Designing a nanobody against the ArnR1-like winged helix-turn-helix domain-containing protein of Nitrosotenuis

Target sequence: MKIENKRQKSRTAARRIDTEVVKRIITILHDDGNEKKTKISLKAHLSYDKCLSYLEWLELMGLIRKENDDQDSELINLTEKGNELYLKYSEDRNSITIEDS

Starting nanobody, numbered sequentially along its chain: EVQLVESGGGLVQAGGSLGLSCSASGLILEDSLTGWYRQAPGKQREFVARIFFFGLTDYADTVKGRFTISRDNAKNTVYLQMNSLKPEDTAVYYCSSLFSRDAHYWGQGTLVTVSS

Backbone model:
């Protein structure tokens, strides 16, 4: 086996989930309530395909759910756990680290 | 190749403590939903604890206040600290990590025996 320490290198390893993208999507859904996927894509400044990939992952993680409105379209809402994530992000923002913006 | 390797199991007296770890290779645990399940002889596997990628946690009611799940992202390792152990906690403990619909992984398990 290779001698290199993979765990120490993982700090710089590429992550497939961009937490800033997650933060933007969660914030949009909290602030706006339920939303259509196209509007989430526009507000989050994501290509539609990338937005769908994040929404699929968020649904798998139990952070969002899909709901049908009356007739028209699939709406995306936060779950209870999704709201907990939003509150955690808000708490971190309010903990006053100057570098966050 | 993805591997999850549990360690830390063993024999402990009731009221004691034991720490389990789950080290991952081929998978970044920070990006997944990782947790612990346990299976006692003759029983179904049951949920124990899980940690989300953003650090929030869930616990089974039977272990709340006694067990703590945590993650060390630099070591790519998830831990289960088990305190105030009871004989009913005796089981094989499995690490599980859910990354995507097609990527759900399990370790081989580590035996925890709590003697009275």

All structures and outcomes here were predicted by computer, and none was measured in an experiment.

1. L33V+L98G was computed to be unfavorable against the starting design, the first incumbent. Binder L33 in CDR1 had rested on target M61, and binder L98 in CDR3 on target L60 and M61. The variant could not be placed reliably on the target, perhaps because the smaller residues covered this hydrophobic patch less well.

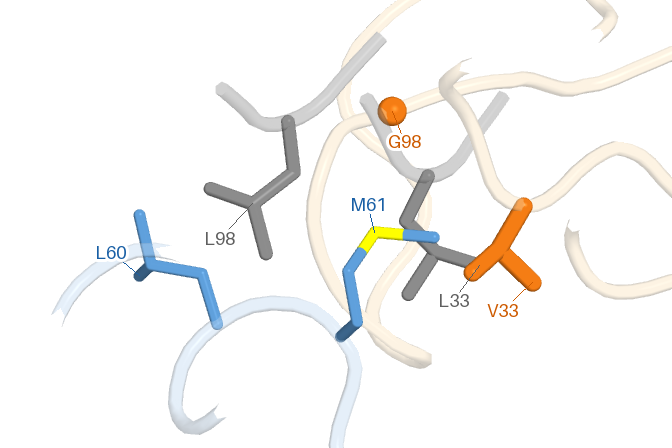
L33V+L98G beside target L60 and M61, with old side chains gray, new ones orange and target residues blue. Here and below, any dashes link polar atoms that lie close in one sampled model; the text counts only contacts that most of the models share.

2. F52Y+F54W came out about neutral, so the incumbent stayed. Both new CDR2 rings kept the old partners, target K81 for position 52 and target L63 and L85 for position 54. The pose shifted, however, costing binder D31 its salt bridge to target R16 and separating binder F53 and L56 from target V22 and E84, respectively.

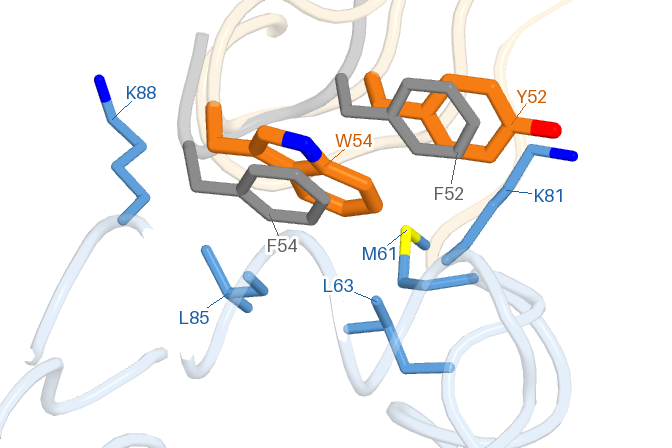
F52Y+F54W with target L63, K81 and L85.

3. For D31H+F99M, the computed effect was unfavorable. Binder D31 had paired with target R16 and touched target I17, while binder F99 lay against the same arginine. No dependable pose emerged. Losing a negative charge and a flat ring, both natural partners for arginine, may have been responsible.

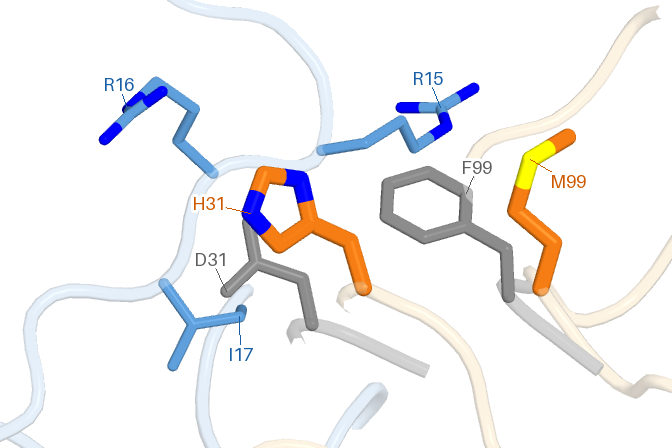
D31H+F99M near target R15, R16 and I17.

4. G55S+D58W was computed to be favorable and became the incumbent. Binder G55 had lacked a steady partner, and S55 only grazed target K88. Binder position 58 traded its salt bridge with target K81 for packing against that lysine, whose long carbon chain can support a ring. The pose moved, adding contacts from binder F52, F54 and L56 to target W57, D92 and L85, respectively. The gain may have come from this reseating of CDR2, but neither change could be credited alone.

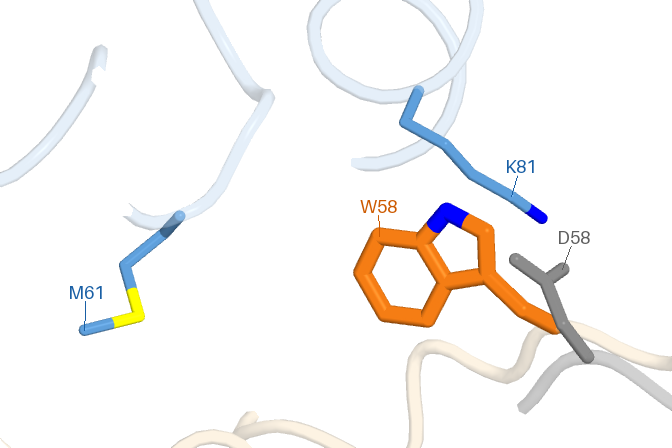
D58W beside target M61 and K81.

5. The prediction for L33Y+F99V was unfavorable. In the new incumbent, binder L33 still met target M61, while binder F99 lay on target R15 and made a backbone hydrogen bond to target W57. The variant's placement was uncertain. Tyrosine may have fitted poorly beside the methionine, or valine may have been a poor substitute for the ring.

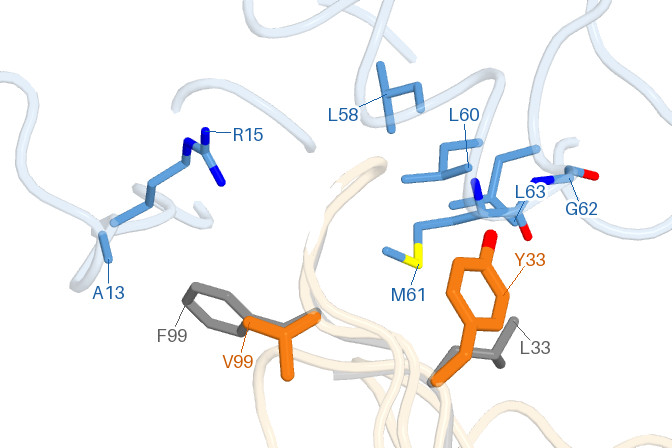
L33Y+F99V laid onto the earlier design's pose, with target R15, L60 and M61.

6. D31W+L56E was computed to be strongly unfavorable. Binder D31 had only brushed target W57, but binder L56 had nestled among K81, E84, L85 and K88 on a target helix. With no trustworthy pose, the cause was a matter of inference: glutamate would bring a charge next to target E84 and remove a nonpolar partner for target L85.

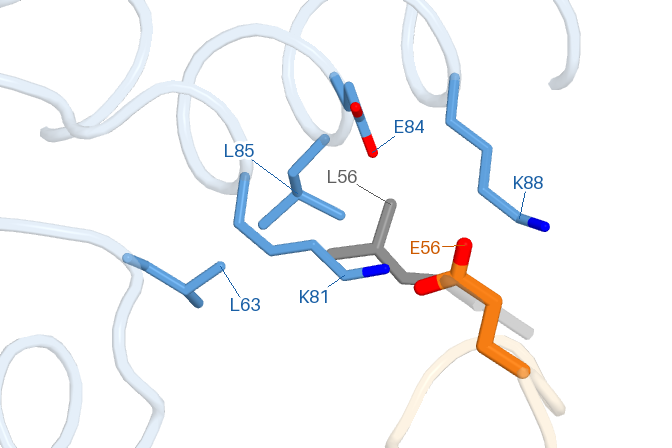
L56E among target K81, E84, L85 and K88.

7. A strongly unfavorable effect was computed for L33I+W58Y. Binder L33 had leaned on target M61 and binder W58 on target K81. Both changes preserved the general class of side chain, yet no convincing complex resulted. The old contacts did not explain so large a loss.

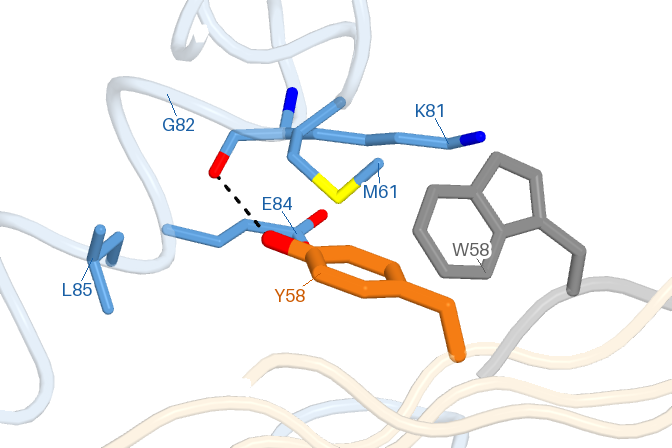
W58Y near target M61, K81 and E84.

8. L56R+F99R was strongly unfavorable in the calculation. Binder L56 had lain against target K81 and K88, and binder F99 against target R15, so both arginines were introduced near positive charges. Repulsion or lost packing could explain why the nanobody found no clear position.

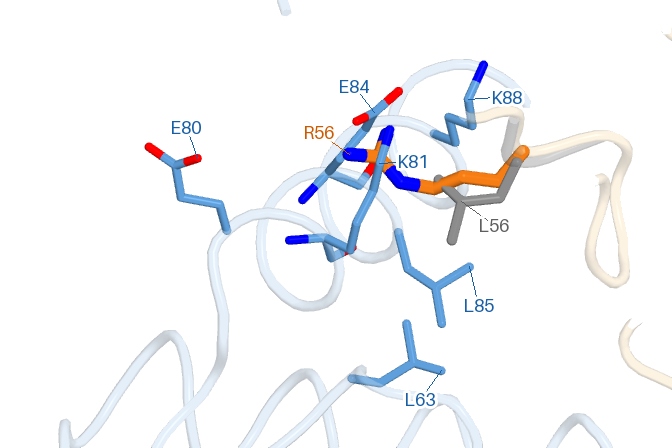
L56R laid onto the earlier design's pose, with target K81, E84, L85 and K88.

9. With F52P+L98V, the computed outcome was unfavorable. Binder F52 had covered target W57, M61 and L63, and binder L98 had covered target L60 and M61. The new arrangement was unresolved. Both replacements offered less hydrophobic surface, and proline may also have distorted CDR2.

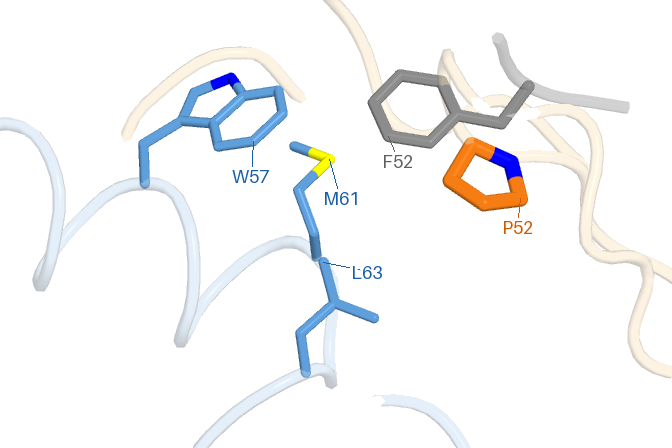
F52P with target W57, M61 and L63.

10. F54L+L56Q was computed to be unfavorable. Binder F54 had reached target L85, Y89 and D92, next to the helical stretch occupied by binder L56. The variant's contacts could not be read reliably. A polar amide at position 56 may have suited target L85 poorly, although the two changes were not separated.

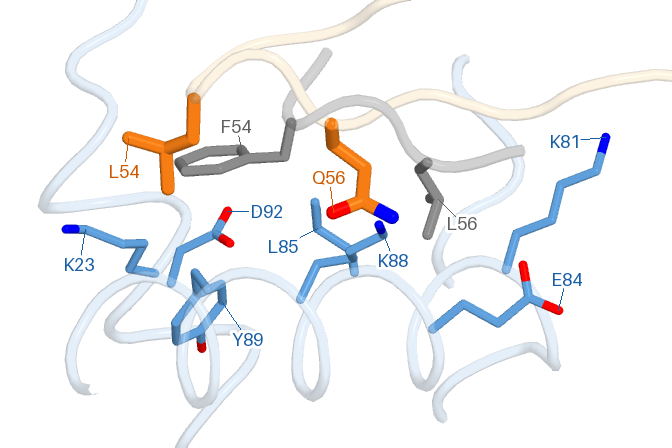
F54L+L56Q beside target E84, L85, K88 and Y89.

11. The calculation rated L56Y+W58F strongly unfavorable. Both original binder residues had touched target K81, with L56 also meeting target E84, L85 and K88. No well-defined pose remained. A rigid ring may have fitted that surface less well than leucine, or the smaller ring at position 58 may have given too little support.

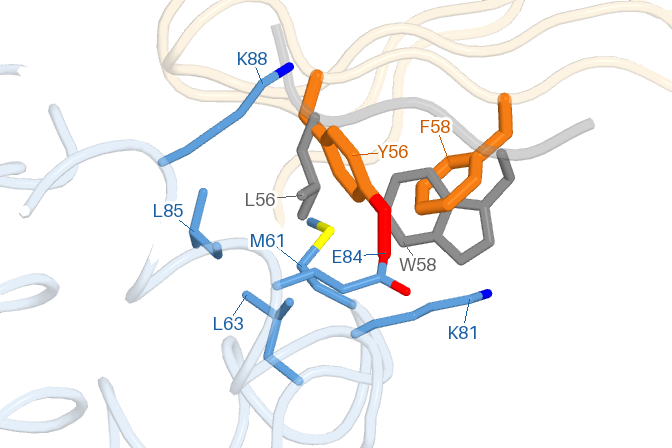
L56Y+W58F with target K81, E84, L85 and K88.

12. For L56G+S100T, the prediction was strongly unfavorable. Glycine removed the binder side chain that had spanned target K81, E84, L85 and K88, and probably loosened the loop. Binder S100 had hydrogen-bonded to target R15. Threonine retained a hydroxyl, but the pose was too uncertain to show whether that bond survived.

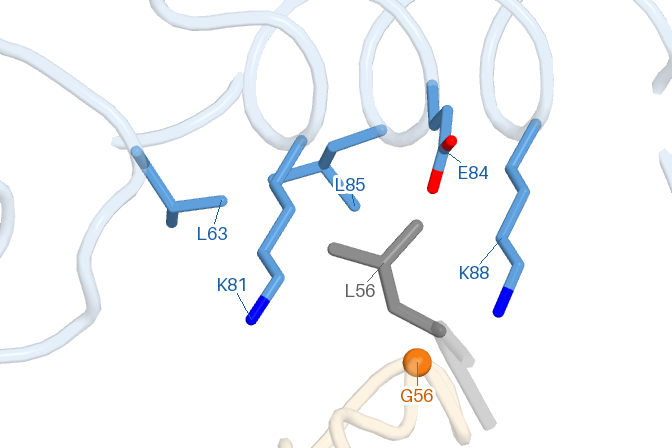
L56G among target K81, E84, L85 and K88.

13. F52L+L56W was computed to be unfavorable. It shrank the binder side chain facing target W57, M61 and L63 and enlarged the one facing target L85 and its neighbors. Both remained hydrophobic, yet the variant had no reliable placement, suggesting that shape mattered as well.

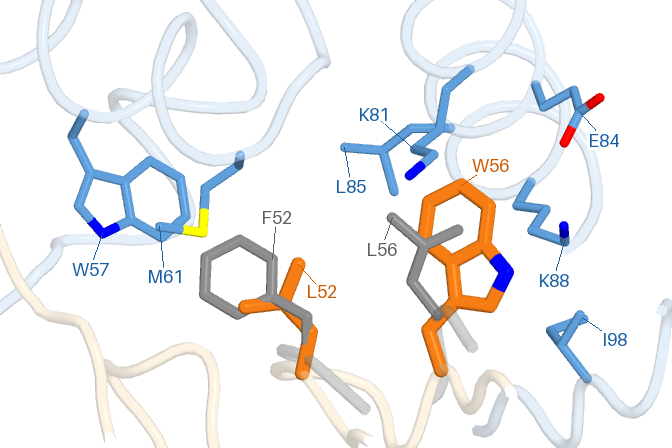
F52L+L56W near target W57, M61, K81 and L85.

14. An unfavorable result was computed for L33I+S55T. Binder L33 had contacted target M61, while binder S55 scarcely reached target K88. The new contacts were undetermined. Both replacements branch close to the backbone, which might have disturbed the loops or the fit against the methionine.

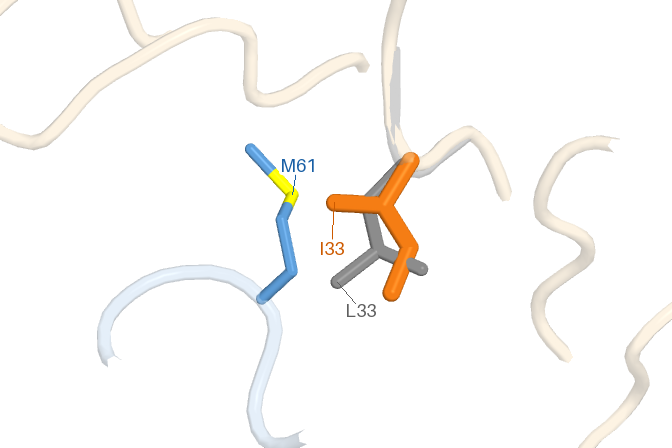
L33I laid onto the earlier design's pose, beside target M61.

15. F53W+F54L was computed to be favorable and was carried forward alongside G55S+D58W. Binder F53 had touched target V22, W57 and L85. The larger W53 kept the first two and left L85 for target I17 and T19. Binder L54 retained target L85 and Y89, gave up D92, and gained packing and a backbone hydrogen bond with target K88. Either set of new contacts could have helped. F54L had also appeared in variant 10, so its failure in one pairing had not ruled it out.

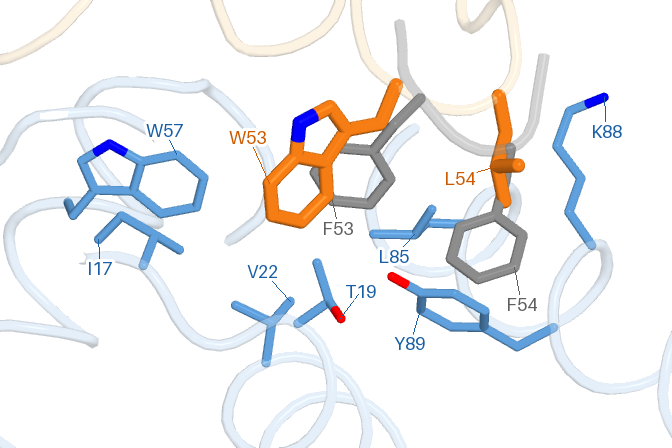
F53W+F54L with target I17, T19, V22, W57, L85 and K88.

16. W53I+T57A gave an unfavorable prediction. Binder I53 touched target L85 in place of the tryptophan's partners, target I17, T19, V22 and W57. Binder position 57 kept its backbone hydrogen bond to target K81, which needs no particular side chain. As the pose shifted, binder W58 gained target L63, but binder L54 lost its hydrogen bond. The losses apparently outweighed the gains in this setting.

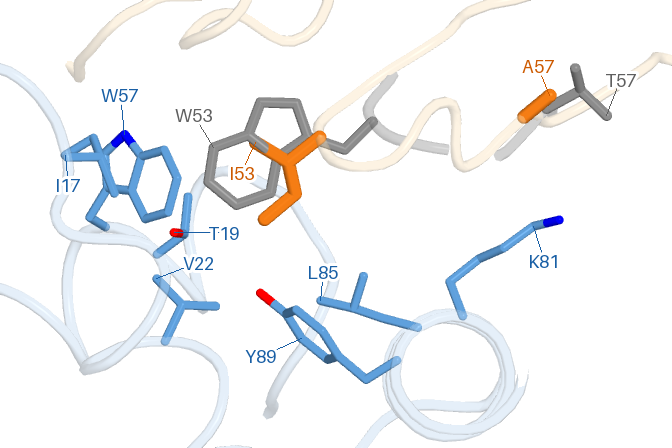
W53I+T57A near target T19, W57, K81 and L85.

17. L54V+L98F was computed to be strongly unfavorable. The shorter binder V54 kept only packing on target K88, losing the hydrogen bond and target L85 and Y89. Binder F98 merely skimmed target M61, where leucine had engaged both L60 and M61. The pose moved, and binder F52 parted from target L63. Poorer packing on both hydrophobic patches probably contributed.

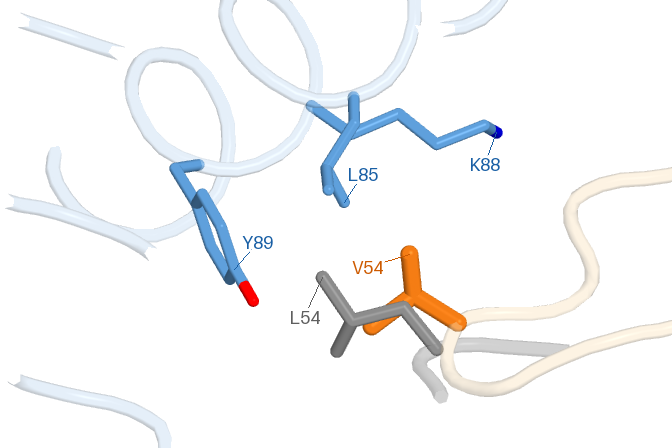
L54V beside target L85, K88 and Y89.

18. The computed effect of L54F+Y105N was unfavorable. In a shifted pose, binder F54 still met target L85, K88 and Y89 but lacked the backbone hydrogen bond to K88. Binder position 105 in CDR3 had no steady target contact before or after. This suggested that leucine suited position 54 better here, though an indirect effect of Y105N remained possible.

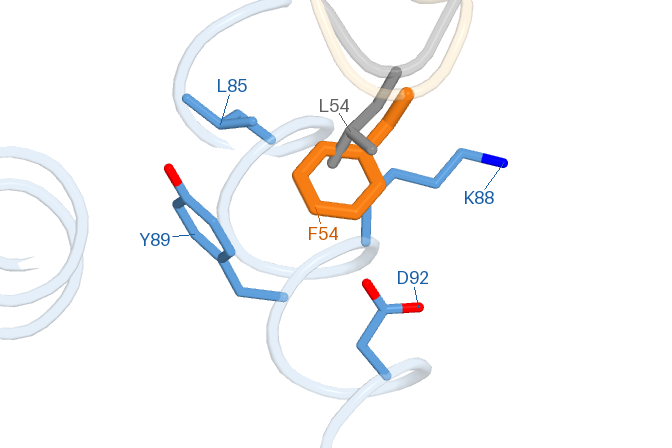
L54F with target L85, K88, Y89 and D92.

19. W53I+W58D was computed to be strongly favorable and became the incumbent. Binder I53 kept target T19 and W57 while releasing I17 and V22, and binder D58 both lay against target K81 and restored the salt bridge. The pose shifted, bringing binder I28 and D31 against target R16, with binder E30 forming a salt bridge to it. Binder F52 lost target W57 and M61, and binder L54 lost its hydrogen bond, which was thus dispensable. Since W53I had also been part of unfavorable variant 16, its value seemed to depend on its companion change and the resulting pose.

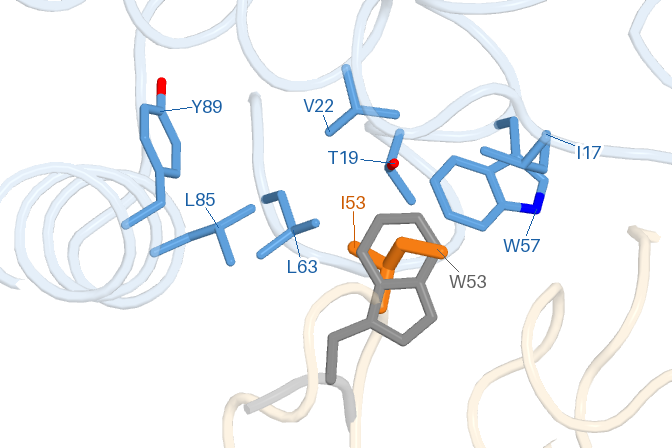
W53I among target I17, T19, V22 and W57.

The best design overall was variant 19, computed to be far more favorable than the start. With position 58 back to aspartate, its net changes were F53I+F54L+G55S.

Final sequence: EVQLVESGGGLVQAGGSLGLSCSASGLILEDSLTGWYRQAPGKQREFVARIFILSLTDYADTVKGRFTISRDNAKNTVYLQMNSLKPEDTAVYYCSSLFSRDAHYWGQGTLVTVSS

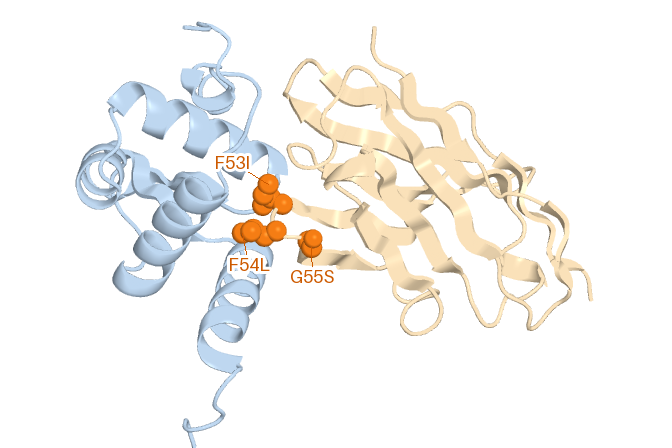
The final complex, with the target pale blue, the binder pale orange and side chains that differ from the start as orange spheres.

The predictions favored a hydrophobic center flanked by acidic residues. In the confidently modelled final interface, CDR2 supplied much of the packing: binder F52 on target L63 and K81, I53 on target T19 and W57, L54 on target T19, K23 and L85, and L56 on target K81, E84, L85 and K88. A ring at 52 and medium aliphatic side chains at the other three made the best combination tried. Binder L33 and L98 covered target M61, with L98 also reaching target L60, and binder F99 laid its ring on target R15.

At the edges, the favored design paired binder E30 and D31 with target R16, and binder D58 with target K81. Binder D31 also formed hydrogen bonds involving backbone atoms with target I17 and W57.

The predictions argued against replacing binder L56 with charged, polar, aromatic or tiny residues, reshaping L33 or L98, removing the rings at 52 or 99, or giving up the acid at 31. Because every variant carried two changes, these preferences applied to combinations, and none was proven for a single residue.